Binder design against the ice-binding protein of Colwellia sp.

Target sequence: AGPYAVELGEAGTFTILSKSGITDVYPSTVTGNVGTSPITGAALLLNCDEVTGAMYTVDSAGPLPCSINSPYLLELAVSDMGIAYNDAAGRVPADHTELGTGEIGGLTLEPGVYKWSSDVNISTDVTFNGTMDDVWIMQISGNLNQANAKRVTLTGGALAKNIFWQVAGYTALGTYASFEGIVLSKTLISVNTGTTVNGRLLAQTAVTLQKNTINAPTEQYEEAPL

Starting minibinder: MEELKEQIRELAAKAKNEEDIEPVHSAIVEFIWKAHKDLGLSEDQVAELIAPLVEQMRRLKKKYGQ

The predicted pose of the binder on its target:
Amino acid sequence: AGPYAVELGEAGTFTILSKSGITDVYPSTVTGNVGTSPITGAALLLNCDEVTGAMYTVDSAGPLPCSINSPYLLELAVSDMGIAYNDAAGRVPADHTELGTGEIGGLTLEPGVYKWSSDVNISTDVTFNGTMDDVWIMQISGNLNQANAKRVTLTGGALAKNIFWQVAGYTALGTYASFEGIVLSKTLISVNTGTTVNGRLLAQTAVTLQKNTINAPTEQYEEAPL
Amino acid sequence: MEELKEQIRELAAKAKNEEDIEPVHSAIVEFIWKAHKDLGLSEDQVAELIAPLVEQMRRLKKKYGQ
């Protein structure tokens, strides 16, 4: 079963949450709630037609007509995001340390706590194999990089909601890639053209999108396309 | 800081067409990364630094229906 899940609190109601804005090269498709705080809502650059869910901003400068001025909700969510980041980072002991010397492509990962003092790279497809209750916590001291066209694949019964990527640096997901999990990034989460994310993008700076599909995590696993 | 702000303002001022949206977006990504890694700027300082590019991107997206 591995570790217990990271409690996201109010941050867990957001598909995308940031502190310094959400940028977007149209068209992206986002399912779930998005918000940014304490930056002005003028820095939330998703179009209303791109989001199926609520858009929360701290003021009245967000995208009209869909944005909702909710500074208190956002303050709580951002606080909970920071707590969740620290919780994920503080899980000890690690079950695996420095696996692959930072290269996890080609591996099948069992549930557990993983610690790297380096960057982590997904240079080829990686598989998370477990049951619906299994949890992965990936503690990354450097940057998380996913190469173009590469996939994070879930097998067995593994669920994106139970895969936590704690990233001390930036997260860069390549073009036309497929990513799974909840990203708790200390700084930028950059999602490049055409990439699909199933999970949550929770950044202590910005989230940057380019013609992406971002879905809240599913409650049931889906087999990867062949 | 002031030198980067001037550089950013000049880049924002040059971005006038739909084709400039993607380059402006790329610049935002690069400046956030540099601000954090190379300069150790706080979250607030990063936001202040990129604000002119974000505002220009907002204007362009509105102009071209994005």
């Amino acid at each position: 079963a591995g570790p217990y899940a990271v409690e996201l609190g109010e941050a867990g109601t957001f598909t995308i949450l940031s502190k310094s804005g959400i940028t977007d090269v149209y068209p992206s498709t986002v399912t779930g709630n998005v918000g940014t705080s304490p930056i002005t809502g003028a820095a939330l650059l998703l179009n209303c037609d791109e989001v199926t869910g609520a858009m929360y901003t701290v003021d009245s400068a967000g995208p009209l007509p869909c944005s909702i001025n909710s500074p208190y909700l956002l303050e709580l969510a951002v606080s909970d995001m920071g707590i969740a980041y620290n919780d994920a980072a503080g899980r000890v002991p690690a079950d695996h340390t420095e696996l692959g010397t930072g290269e996890i492509g080609g591996l099948t990962l069992e549930p557990g706590v993983y610690k790297w003092s380096s960057d982590v790279n997904i240079s080829t497809d990686v598989t998370f194999n477990g049951t619906m209750d299994d949890v992965w916590i990936m503690q990354i001291s450097g940057n998380l990089n996913q190469a173009n066209a590469k996939r994070v694949t879930l097998t067995g019964g593994a669920l994106a909601k139970n895969i936590f990527w704690q990233v001390a640096g930036y997260t860069a997901l390549g073009t036309y890639a497929s990513f799974e999990g909840i990203v708790l990034s200390k700084t930028l989460i950059s999602v490049n053209t055409g990439t699909t994310v199933n999970g949550r993008l929770l950044a202590q700076t910005a989230v940057t999108l380019q013609k992406n599909t971002i879905n809240a995590p599913t409650e049931q696993y889906e087999e990867a396309p062949l | 800081m002031e030198e980067l702000k001037e550089q950013i303002r000049e880049l924002a001022a040059k971005a006038k067409n739909e084709e400039d949206i993607e380059p402006v977006h790329s610049a935002i990504v690069e400046f956030i990364w540099k601000a954090h890694k190379d300069l150790g700027l706080s979250e607030d300082q990063v936001a202040e630094l990129i604000a002119p590019l974000v505002e220009q991107m907002r204007r362009l997206k509105k102009k071209y229906g994005q």

All structures and binding outcomes here are computed predictions, not measurements.

Problem. In the starting binder, the first parent, H25 hydrogen-bonds to target T23 and the L209 backbone, while R58 rests against target A42 and L45. What does H25→T/R58→G do?

Solution. Predicted affinity is about unchanged, and the parent stays. Threonine touches only target V25 and Q210, and glycine hardly reaches the target. The binder shifts, and its E22 gains a hydrogen bond to target T193, possibly compensating.

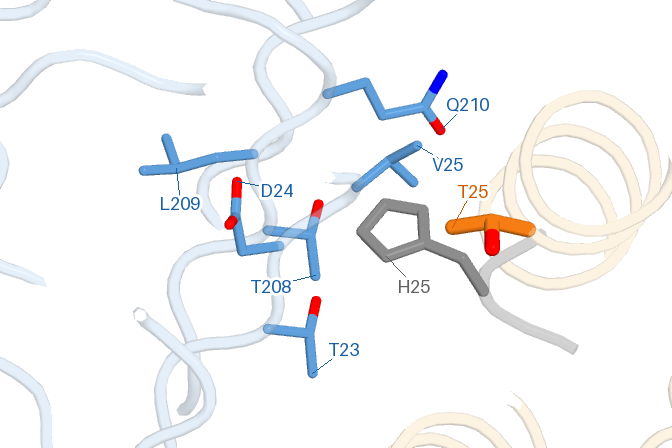
H25→T near target T23, V25 and Q210, with the old side chain gray, the new one orange and target residues blue. Throughout, dashed lines are the polar contacts of just the one model drawn; the discussion ignores those that don't recur across predictions.

Problem. On binder helix 2, V29 contacts target T208 and W33 hydrogen-bonds to target Y170. How does V29→T/W33→E fare?

Solution. Predicted affinity rises, and this design becomes the parent. T29 hydrogen-bonds to target T208, while E33 lies against target Y170 and L188 and bonds to S190. Polar groups plausibly suit these target hydroxyls, though the replacements are tested together.

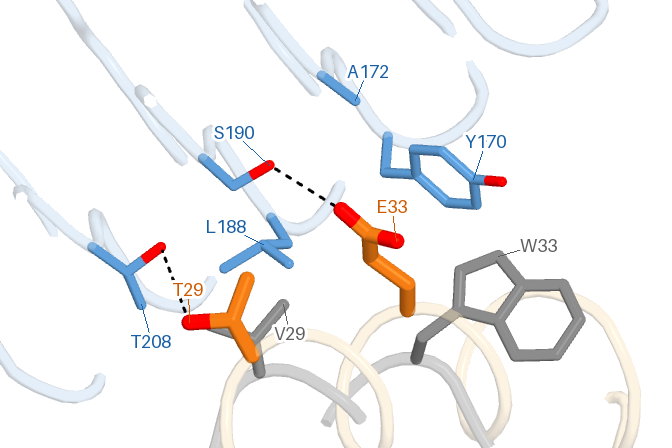
V29→T/W33→E beside target Y170, L188, S190 and T208.

Problem. Binder I32 touches target L188, and the terminal Q66 meets target Y26 and N47. What follows from I32→L/Q66→Y?

Solution. The pair is predicted to impair binding and is dropped. Leucine adds contact with target A206, but tyrosine loses glutamine's hydrogen bond to the target Y26 backbone. Binder E22 also loses hydrogen bonds, so polar losses may outweigh the added packing.

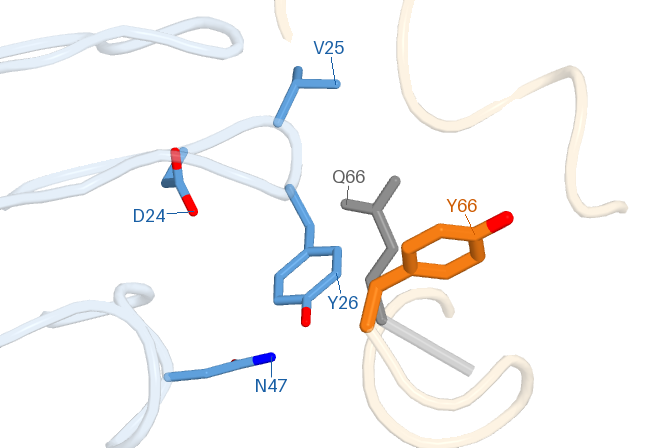
Q66→Y beside target Y26 and N47.

Problem. Binder H25 hydrogen-bonds to target T23 and Q210, while M57 on helix 3 grazes target D24 and L45. What happens with H25→Q/M57→W?

Solution. Predicted affinity falls sharply, and the parent stays. The binder cannot be placed reliably, so contacts cannot show whether the lost histidine or the bulky tryptophan is responsible.

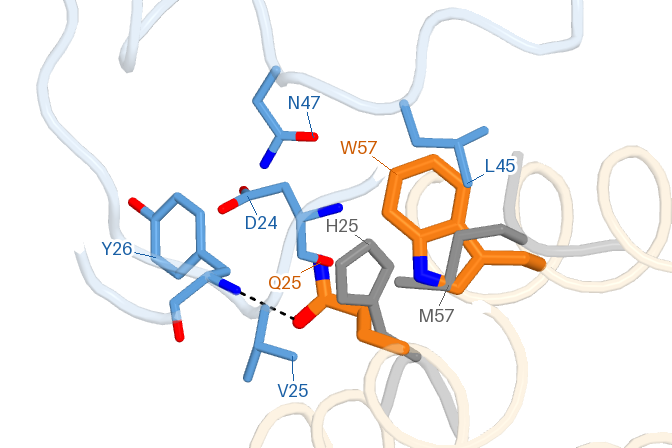
H25→Q/M57→W near target D24, Y26 and L45, with the old binder overlaid on the new pose.

Problem. Binder H25 also sits against target V25 and T208, and V54 contacts target T23, A43 and L45. What about H25→L/V54→I?

Solution. This design is predicted to impair binding greatly and is discarded. The binder shifts, leaving leucine almost out of contact, while isoleucine meets target A42, A43 and L45. Leucine cannot supply histidine's hydrogen bonds, a likely contributor.

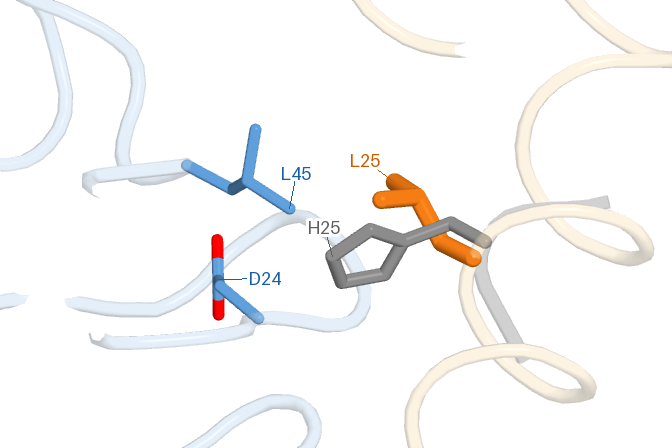
H25→L near target D24 and L45, with the old binder overlaid on the new pose.

Problem. Binder R58 lies against target A42 and L45. Does R58→K matter?

Solution. Predicted affinity falls steeply, so arginine stays. Lysine keeps the charge and the contact with target L45 but loses A42, and binder E22 and H25 lose their hydrogen bonds to target Q210. These distant changes may matter more than the local one.

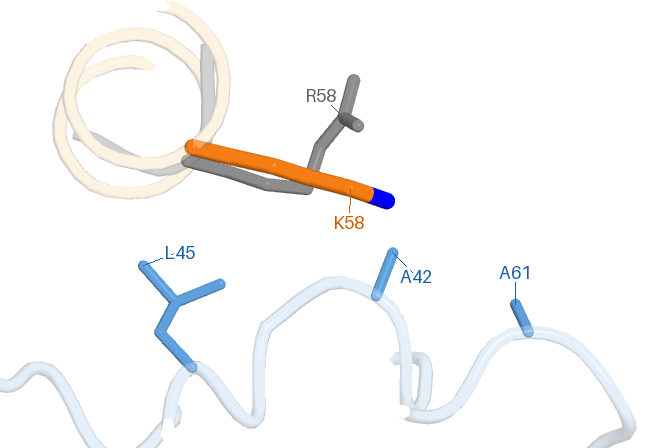
R58→K beside target A42, L45 and A61.

Problem. Binder E33 touches target Y170 and L188 and bonds to S190. What does E33→G do?

Solution. Predicted affinity holds about level, and the parent is kept. Glycine scarcely reaches this patch, so glutamate's contacts appear dispensable. The earlier gain may owe more to binder T29 or to removing tryptophan.

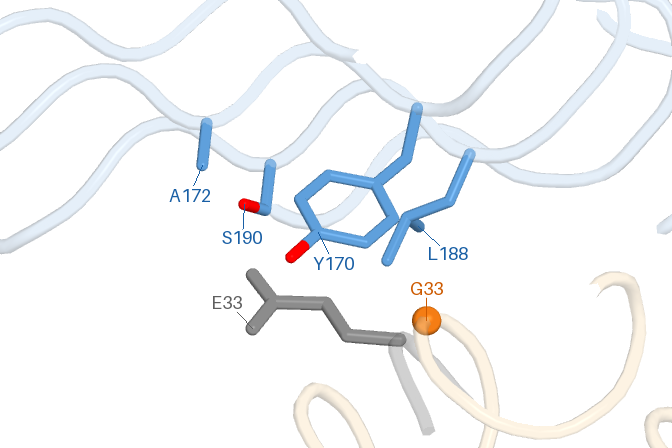
E33→G beside target Y170, L188 and S190.

Problem. Binder I21 only brushes target V25, as binder A47 does target S20. How does I21→K/A47→T compare?

Solution. It is predicted to improve binding and becomes the parent. K21 remains peripheral, whereas T47 hydrogen-bonds to target S20 and neighboring binder V46 gains contact with target T187 and T205. The new hydroxyl is a plausible cause, but neither replacement is tested alone.

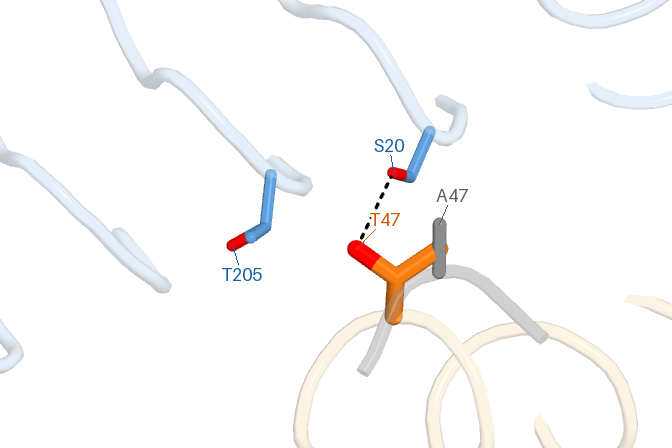
A47→T beside target S20 and T205.

Problem. Binder E22 and E43 form salt bridges with target K211 and K186, respectively. What comes of E22→Y/E43→D?

Solution. Predicted affinity falls a long way, and both glutamates stay. Tyrosine touches only target V25, and the shorter aspartate pairs with target K19 instead. Binder H25 and E33 also lose hydrogen bonds, suggesting a disturbance across the interface.

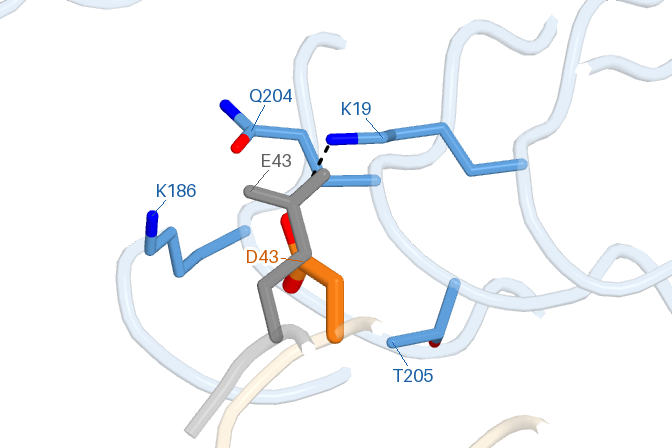
E43→D near target K19, K186 and Q204, with the old binder overlaid on the new pose.

Problem. Binder P52, within helix 3, makes no consistent target contact. What is the effect of P52→V?

Solution. Predicted affinity rises, making this the parent. Valine has no regular target partner either, and small contact changes elsewhere do not explain the gain. Proline lacks the backbone NH used in helical hydrogen bonding, so replacing it may steady the helix.

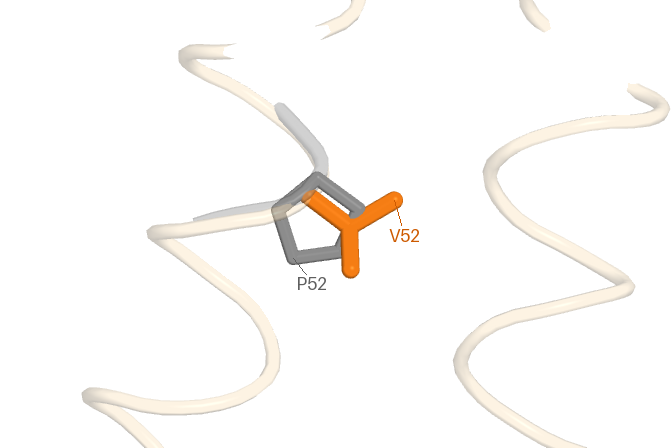
P52→V, with no target residue close enough to draw.

Problem. Binder E33 bonds to target S190, and E43 pairs with target K186. How does E33→Y/E43→H fare?

Solution. The pair is predicted to impair binding severely and is dropped. Tyrosine adds hydrogen bonds to the target backbone at T171 and S190, but histidine trades the salt bridge for a backbone bond, and binder H36 loses target Y170 and T187. These losses may outweigh tyrosine's extra contacts.

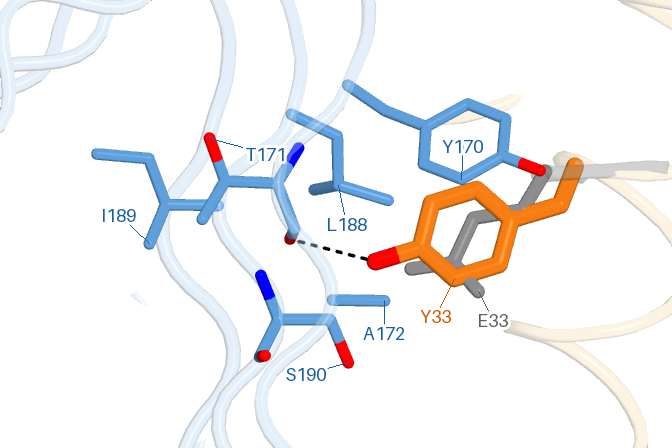
E33→Y beside target Y170, T171, L188 and S190.

Problem. Binder R58 hydrogen-bonds to the target A42 backbone, and K61 to target N47 and the L45 backbone. What does R58→I/K61→V do?

Solution. Little changes in predicted affinity, so the parent stays. Isoleucine touches target L45, while valine has no lasting contact. The lost hydrogen bonds seem to contribute little in this parent.

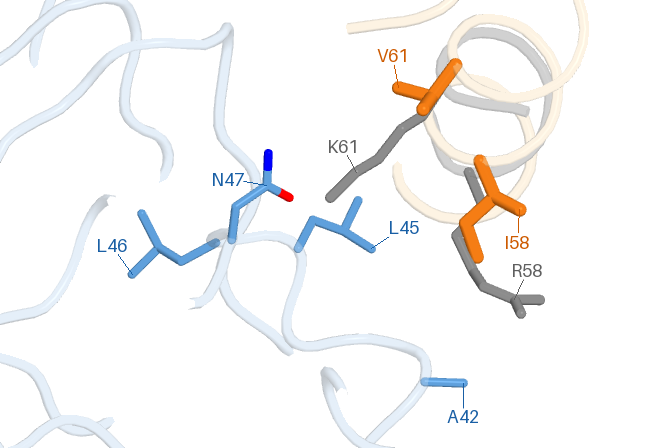
R58→I/K61→V beside target A42, L45 and N47.

Problem. Binder E22 bonds to target T193 and pairs with K211. What happens with E22→M?

Solution. Predicted affinity is much the same, and glutamate is retained. Methionine lies against target V25, T193, Q210 and K211, so its flexible nonpolar chain may make up through packing for the lost polar bonds.

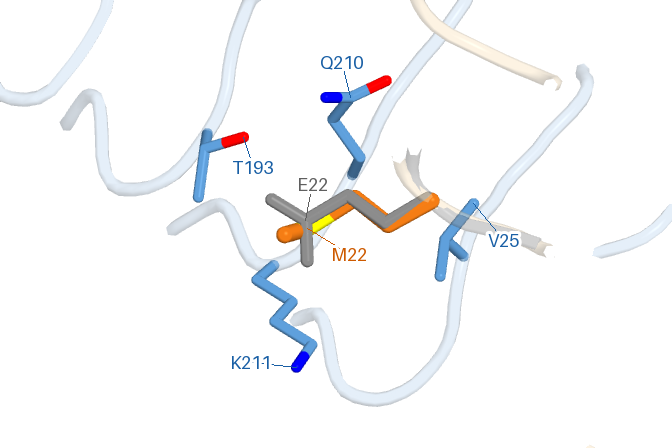
E22→M beside target V25, T193, Q210 and K211.

Problem. Binder I50 contacts target S20 and A206, and Q66 rests on target Y26. What about I50→S/Q66→R?

Solution. The design is predicted to leave binding about as it was and is not adopted. Serine gives up most of isoleucine's packing, while arginine hydrogen-bonds to target Y26 and forms a salt bridge with D49. The effects may cancel, or both may be small.

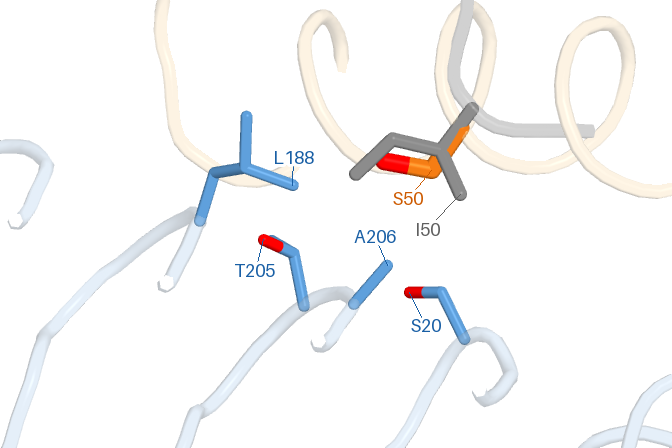
I50→S beside target S20, L188, T205 and A206.

Problem. Binder V54 touches target A43. How does V54→Y compare?

Solution. Predicted affinity hardly moves, and valine stays. The larger ring also reaches target I39, but binder V46, I50 and R58 lose contacts, perhaps offsetting that addition.

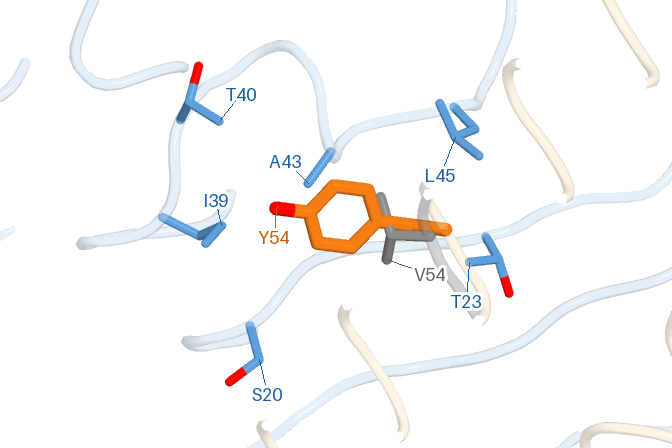
V54→Y beside target I39, A43 and L45.

Problem. Binder E30 has no consistent target partner, while R58 meets target A42 and L45. What follows from E30→Q/R58→K?

Solution. Predicted affinity is essentially unchanged, and the parent stands. Glutamine remains out of contact, and lysine loses the backbone hydrogen bond but touches both target A42 and L45. Its earlier penalty therefore seems to depend on the surrounding sequence.

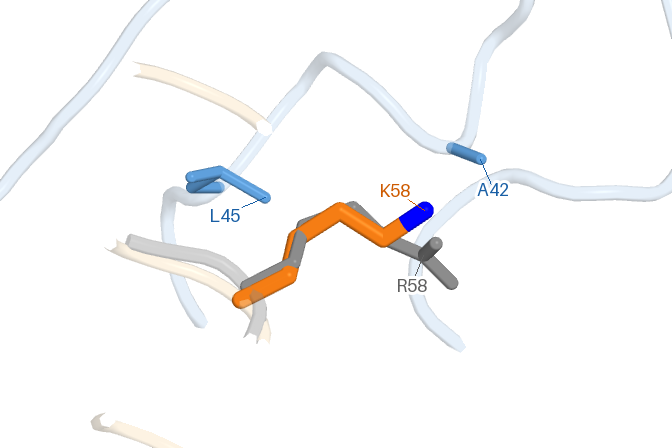
R58→K beside target A42 and L45.

The best design overall carries I21→K/V29→T/W33→E/A47→T/P52→V, with a confidently modelled interface and predicted affinity far above the start.

Final sequence: MEELKEQIRELAAKAKNEEDKEPVHSAITEFIEKAHKDLGLSEDQVTELIAVLVEQMRRLKKKYGQ

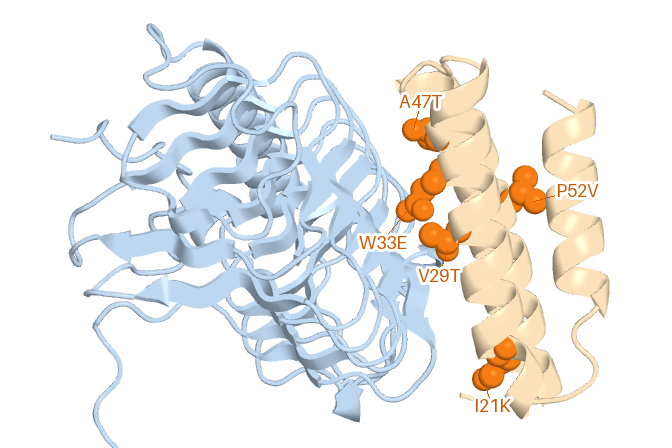
The final complex, with the target pale blue, the binder pale orange and side chains differing from the start as orange spheres.

The predictions favor a binder whose helix 2 offers polar partners to the target's threonine-rich face: H25 for target T23 and Q210, and H36 for target T187. Binder position 22 accepts glutamate or methionine, and 33 accepts glutamate or glycine. On helix 3, they favor E43 opposite target K186, valine over proline at 52, and arginine as the safer choice at 58. Threonines at 29 and 47 each arrive in a favorable pair, although their hydrogen bonds do not persist in the final model.

The predictions disfavor designs with glutamine or leucine at binder position 25, aspartate or histidine at 43, or tyrosine at 22 or 33. Each appears alongside another replacement, so these cautions apply most firmly to the pairs tested.